Biochemist: How does a small protein grip a surface where charged and polar side chains leave only modest nonpolar patches? That is the problem at this site on SH3 domain-binding glutamic acid-rich-like protein, from Archelosauria.

Target sequence: MGTIRVYYTSVTGSRQVKQKQAEVTRILDINKTKYELIDVSISEHLLQEMRAKAGNPNAVPPQIFNGDDYCGDFEMLYEATENEEVWKFLKMASIDKPAREEIAV

Starting 94-residue minibinder: SLIEELRREFSENAFLLVMAFAFVAFDEIREGKYRAVENMKRNVLNGQSEEQRRLMEEFIDIFIEAVKKYGQVRSYEEVLEEAIREFLEKLAAQ

The predicted pose of the binder on its target:
């Protein structure tokens, strides 16, 4: 069981990327999930780390991990939120399940 | 070039993944982060065709060994080129 990590970029010209990154953190906050942010704009190493660990050479931020385990991107988190399965998306044991109150958002 | 010859052995996705792996793993192996390297190896192999996985794993294992032997005294580029040469020679001998 690792720490939830969100790879993101602080340097992007894409409005869509900015919006997706904001939505990822909003969803995690609503679900009361602790997470760390990793800014891939700091180095090529971090960008390639995100891609290699996701197993997707074209991956772009945001990308969400639990320790070294790849959870998914924004679209997958959004779908998990719609299905009330965020704990499953985050690869958490059922005892780590987020509180029900975040479902209302 | 050696990198172009390597590219011809892989699908586009497999090639990009082995290059990303090598770039990240060079530093992680030199730092002794072997468990993280093994997890990353599993992740880049996942979802590839059986034939591509076999080729990728063979190259990755050669590269890991090369970094363990030479990573403290040779540059990333030098280790990568040696690993590519060894991989291609092994394929030619099969």
């Amino acid at each position: 069981m690792g720490t939830i990590r969100v790879y993101y970029t602080s340097v992007t010209g894409s409005r869509q990327v900015k919006q997706k990154q904001a939505e990822v953190t909003r969803i995690l906050d609503i679900n009361k999930t602790k997470y760390e942010l990793i800014d891939v704009s700091i180095s090529e190493h971090l960008l390639q780390e995100m891609r290699a660990k996701a197993g997707n050479p074209n991956a772009v931020p945001p990308q969400i991990f639990n320790g070294d385990d790849y959870c998914g991107d924004f679209e997958m988190l959004y779908e998990a939120t719609e299905n009330e399965e965020v704990w499953k998306f985050l690869k958490m044991a059922s005892i780590d399940k987020p509180a029900r109150e975040e479902i209302a958002v | 070039s050696l990198i172009e010859e390597l590219r011809r052995e892989f699908s586009e996705n497999a090639f990009l993944l082995v290059m990303a792996f090598a770039f990240v793993a060079f530093d992680e192996i030199r730092e002794g982060k072997y468990r993280a390297v093994e997890n990353m190896k599993r992740n880049v192999l996942n979802g590839q065709s059986e034939e591509q996985r076999r080729l990728m794993e063979e190259f990755i294992d050669i590269f890991i060994e090369a970094v363990k032997k030479y990573g403290q005294v040779r540059s990333y580029e030098e280790v990568l080129e040696e690993a590519i040469r060894e991989f291609l020679e092994k394929l030619a001998a099969q």

Structural biologist: The binder's second and third helices face a target helix and nearby loops. All structures and binding effects here are computed, not measured.

Biochemist: Binder L16, in helix 2, rests against the target's loop residue P57. What does L16K do?

Structural biologist: Predicted binding is improved, making this the current lead. Lysine keeps the proline contact, probably through its hydrocarbon stem, while offering a tip better suited to polar surroundings.

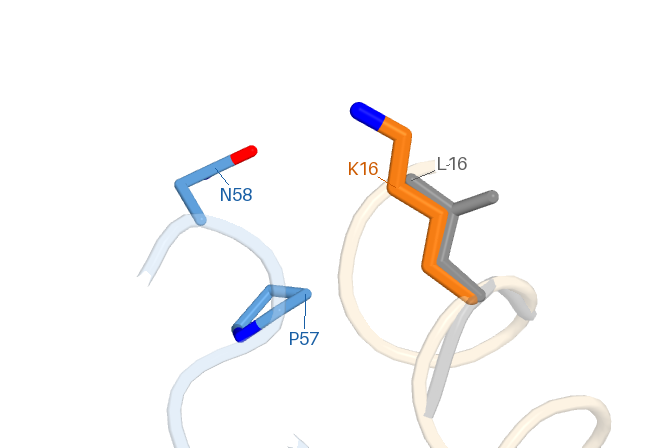
L16K near target P57 and N58, with the old binder overlaid on the new pose (old side chain gray, new orange, target residues blue). Throughout, dashed lines are the polar contacts of just the one model drawn; the description keeps to bonds found in a majority of the models.

Biochemist: On the same helix, F23 lies against target H45 and Q48. What about F23E?

Structural biologist: Computed binding goes up, and the substitution joins L16K. Glutamate touches only H45, and binder D27 loses its hydrogen bond to that histidine. Possibly this polar patch is a poor setting for an aromatic ring.

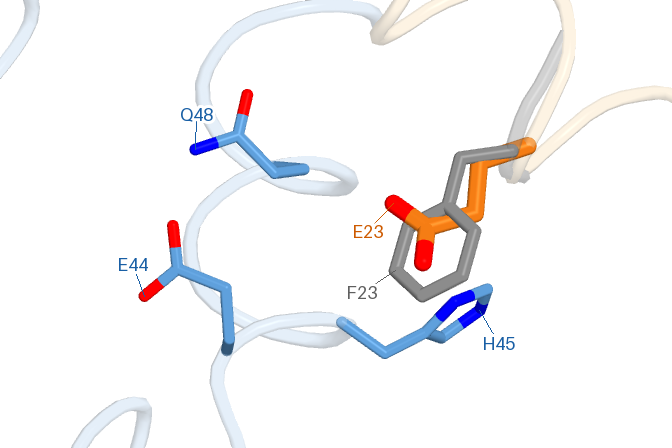
F23E beside target E44, H45 and Q48.

Biochemist: In helix 3, N39 hydrogen-bonds to target D69. How does N39M fare?

Structural biologist: It is a far poorer predicted binder, with no reliable placement on the target. Methionine cannot donate a side-chain hydrogen bond, which may matter beside aspartates.

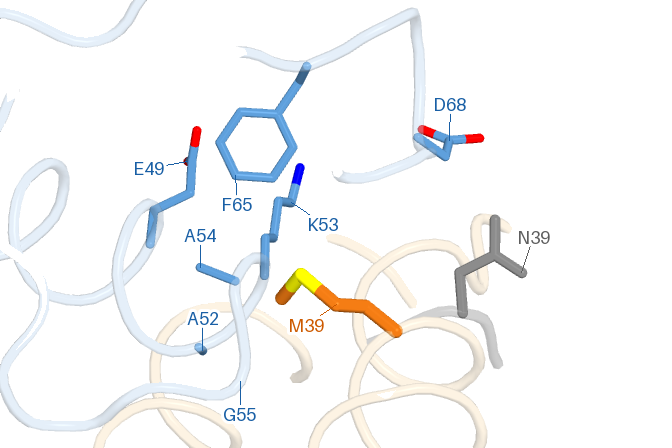
N39M overlaid on the earlier pose, near target K53 and D68.

Biochemist: Its neighbor M40 contacts A52 and K53 on the target helix. And M40R?

Structural biologist: Predicted binding is sharply reduced, and the docking becomes uncertain. Arginine would bring positive charge toward K53 and likely cover the alanine less well.

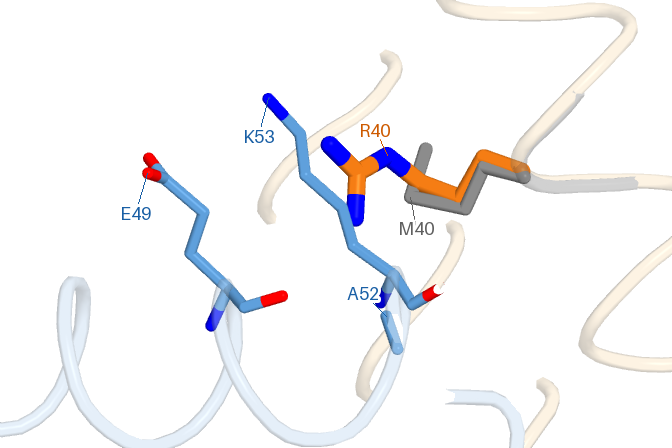
M40R overlaid on the earlier pose, near target E49, A52 and K53.

Biochemist: E28, in helix 2, forms a salt bridge with target K53 but sits near the like-charged E49. What happens with E28Q?

Structural biologist: Computed binding goes down. Glutamine makes no lasting target contact, and binder A20 loses touch with target Q48. The salt bridge seems worth more than relief from the repulsion.

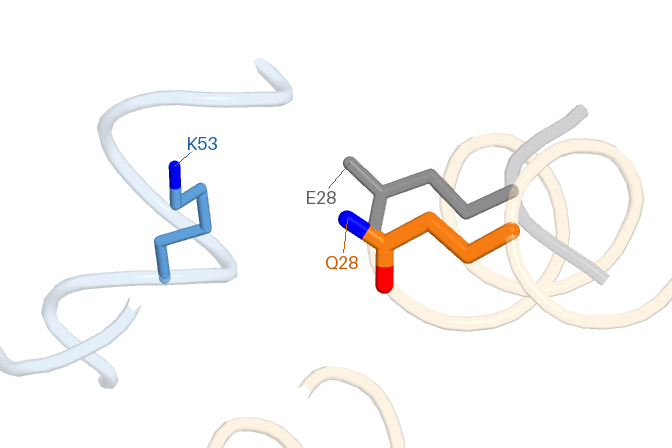
E28Q beside target K53.

Biochemist: L17, also in helix 2, nestles against the target loop at G55, N56 and P57. What comes of L17Y?

Structural biologist: Predicted binding is greatly reduced, and no dependable arrangement emerges. Tyrosine's long, rigid ring may not fit where leucine meets the loop.

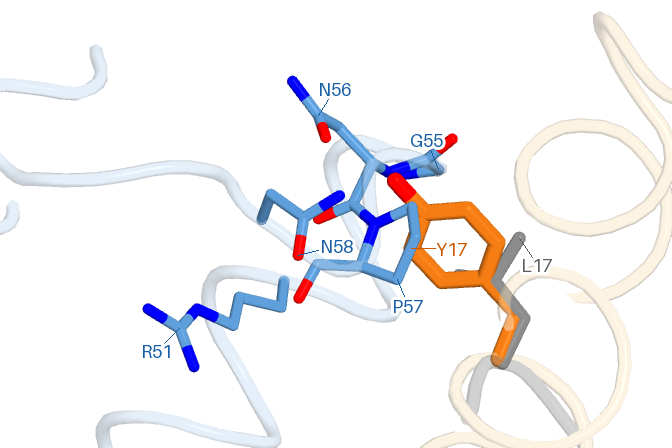
L17Y overlaid on the earlier pose, near target G55, N56 and P57.

Biochemist: What if E28V replaces the glutamate paired with target K53?

Structural biologist: Computed binding drops steeply, leaving the binder's position unsettled. Valine offers lysine no charge partner and is less favorable in a helix; both could contribute.

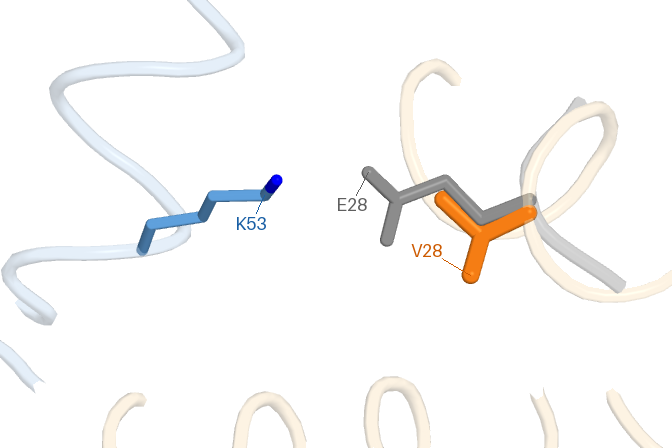
E28V overlaid on the earlier pose, near target K53.

Biochemist: N13, in helix 2, also touches target P57. How does N13I compare with the lead?

Structural biologist: It is a much poorer predicted binder, without a trustworthy pose. A hydrophobic residue might seem suitable beside proline, but branched isoleucine may have the wrong shape.

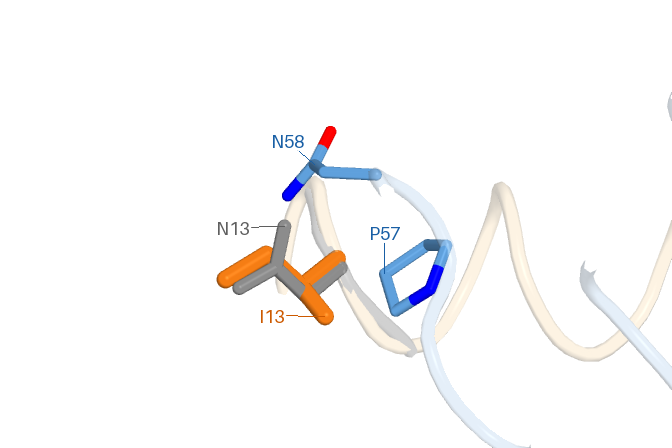
N13I overlaid on the earlier pose, near target P57 and N58.

Biochemist: And E28W, putting a large ring between target E49 and K53, where glutamate makes its salt bridge?

Structural biologist: Computed binding falls a long way, and the complex is poorly defined. All three replacements remove the negative charge, suggesting that neither an amide nor hydrophobic bulk can stand in for it.

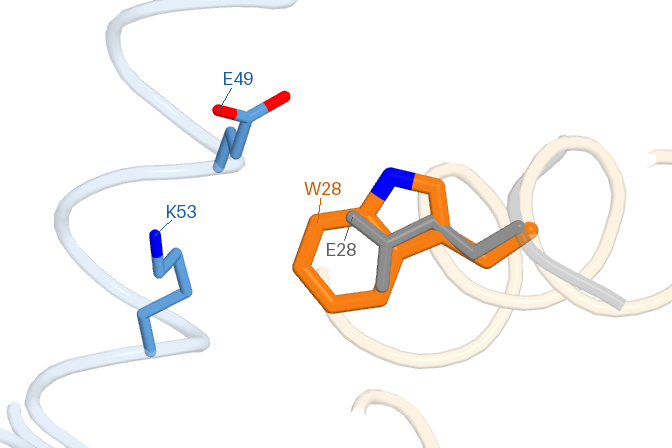
E28W beside target E49 and K53.

Biochemist: What does N13H make of the asparagine's contact with target P57?

Structural biologist: Predicted binding is heavily reduced. Yet histidine keeps that contact and adds a hydrogen bond to target N58, so the contacts don't explain the loss. Together with isoleucine, it hints that this position prefers something compact.

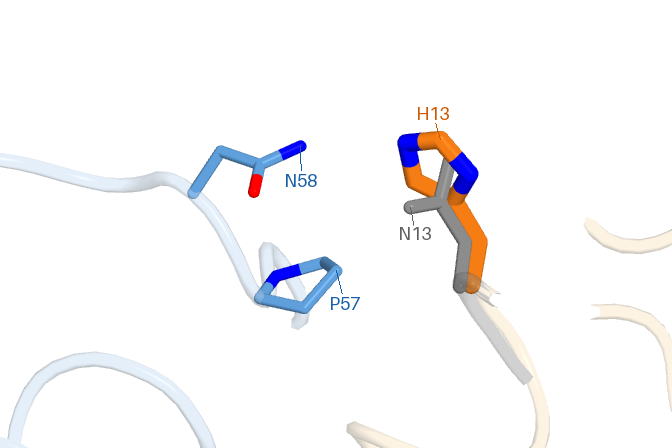
N13H beside target P57 and N58.

Biochemist: N39Q lengthens the amide that hydrogen-bonds to target D69. What is the result?

Structural biologist: This variant is a better predicted binder and becomes the current lead, retaining L16K/F23E. Glutamine lies against target D68; the D69 bond is gone, as is binder A36's close contact with D68. Since methionine has similar reach, the polar end probably matters, though that particular bond is dispensable.

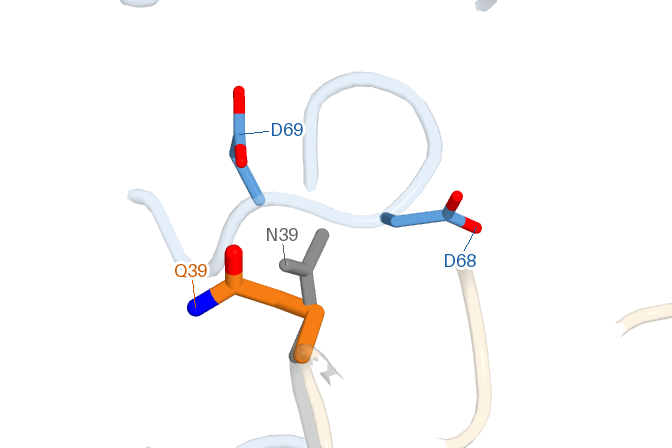
N39Q beside target D68 and D69.

Biochemist: V24, in helix 2, leans on target E49. What about V24N?

Structural biologist: Computed binding goes down sharply, and the binder finds no convincing seat. Valine likely covers the hydrocarbon part of E49, a job that suits polar asparagine poorly.

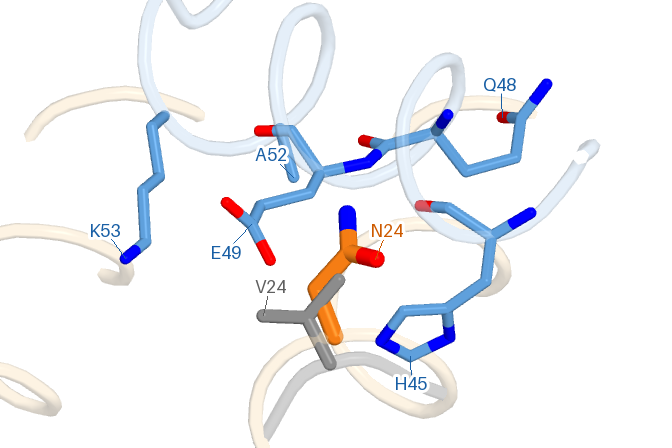
V24N overlaid on the earlier pose, near target Q48, E49 and A52.

Biochemist: In the current lead, K16 contacts target P57 and also hydrogen-bonds to N58. What does reversing its charge with K16E do?

Structural biologist: Predicted binding is reduced. Glutamate only grazes those two residues, plausibly because it is shorter and cannot donate a hydrogen bond.

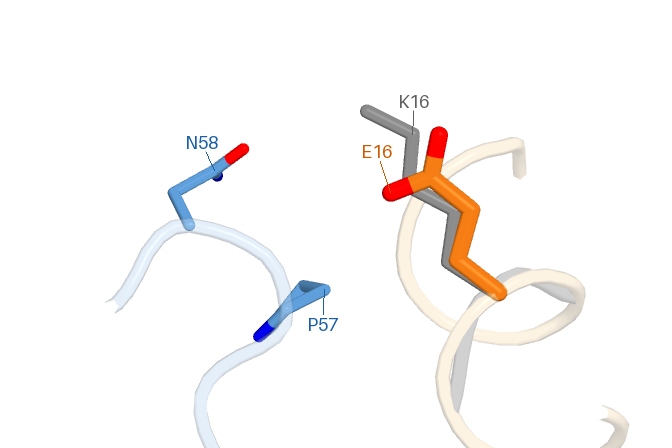
K16E beside target P57 and N58.

Biochemist: And K16Q, with a neutral amide facing that same pair?

Structural biologist: It is a poorer predicted binder than the lead. Glutamine keeps the P57 contact but misses the N58 bond. Lysine's combination of reach and a charged donor may be what sets it apart from leucine, glutamate and glutamine.

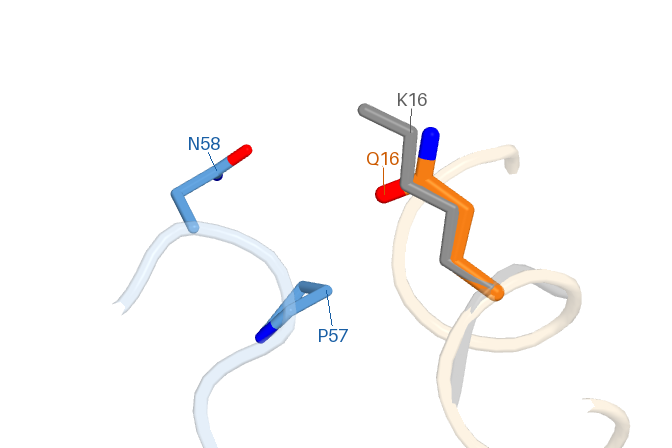
K16Q beside target P57 and N58.

Biochemist: E23 sits against target H45. How does E23T do?

Structural biologist: Predicted binding is essentially unchanged, so glutamate stays. Threonine just brushes H45 and Q48. The earlier gain therefore probably owes more to removing phenylalanine than to adding charge.

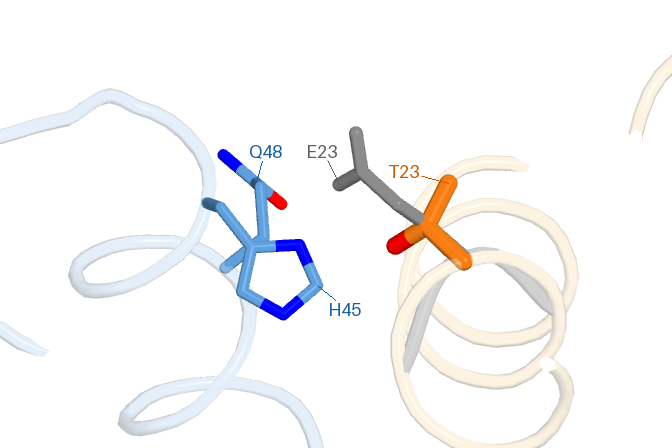
E23T beside target H45 and Q48.

Biochemist: A36, in helix 3, now makes only glancing contact with target D68. What follows from A36L?

Structural biologist: Computed binding goes down substantially, and the placement is doubtful. Leucine may crowd the interface or press nonpolar bulk against the aspartate.

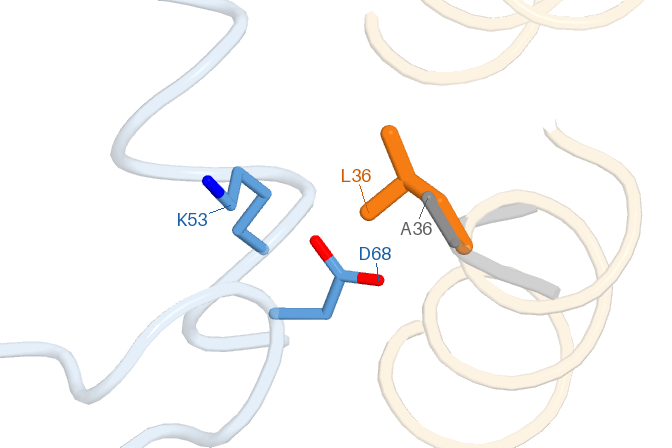
A36L beside target K53 and D68.

Biochemist: Which design comes out best overall?

Structural biologist: L16K/F23E/N39Q is a far better predicted binder than the start, with a confidently modelled interface.

Its sequence: SLIEELRREFSENAFKLVMAFAEVAFDEIREGKYRAVEQMKRNVLNGQSEEQRRLMEEFIDIFIEAVKKYGQVRSYEEVLEEAIREFLEKLAAQ

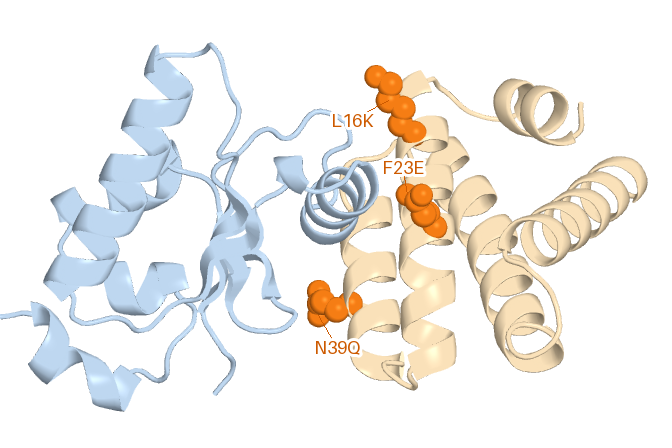
The final complex, target pale blue and binder pale orange, with side chains that differ from the start as orange spheres.

Biochemist: So what does this target want from a binder?

Structural biologist: At the target's P57 loop, the predictions favor compact N13, aliphatic L17, and K16 reaching to N58. Along the target helix, they favor nonpolar V24 against E49, M40 against A52 and K53, and a negative charge at binder position 28 to pair with K53. Binder A20, N43 and V44 also meet this helix, N43 through a hydrogen bond to the K53 backbone, but no variant tests them.

Near target D68, they favor glutamine at binder position 39 and small alanine at 36. Position 23 accepts either glutamate or threonine. They disfavor aromatic rings at 13, 17, 23 and 28, isoleucine at 13, asparagine at 24, arginine at 40, larger hydrophobic residues at 36 and 39, and giving up the salt bridge.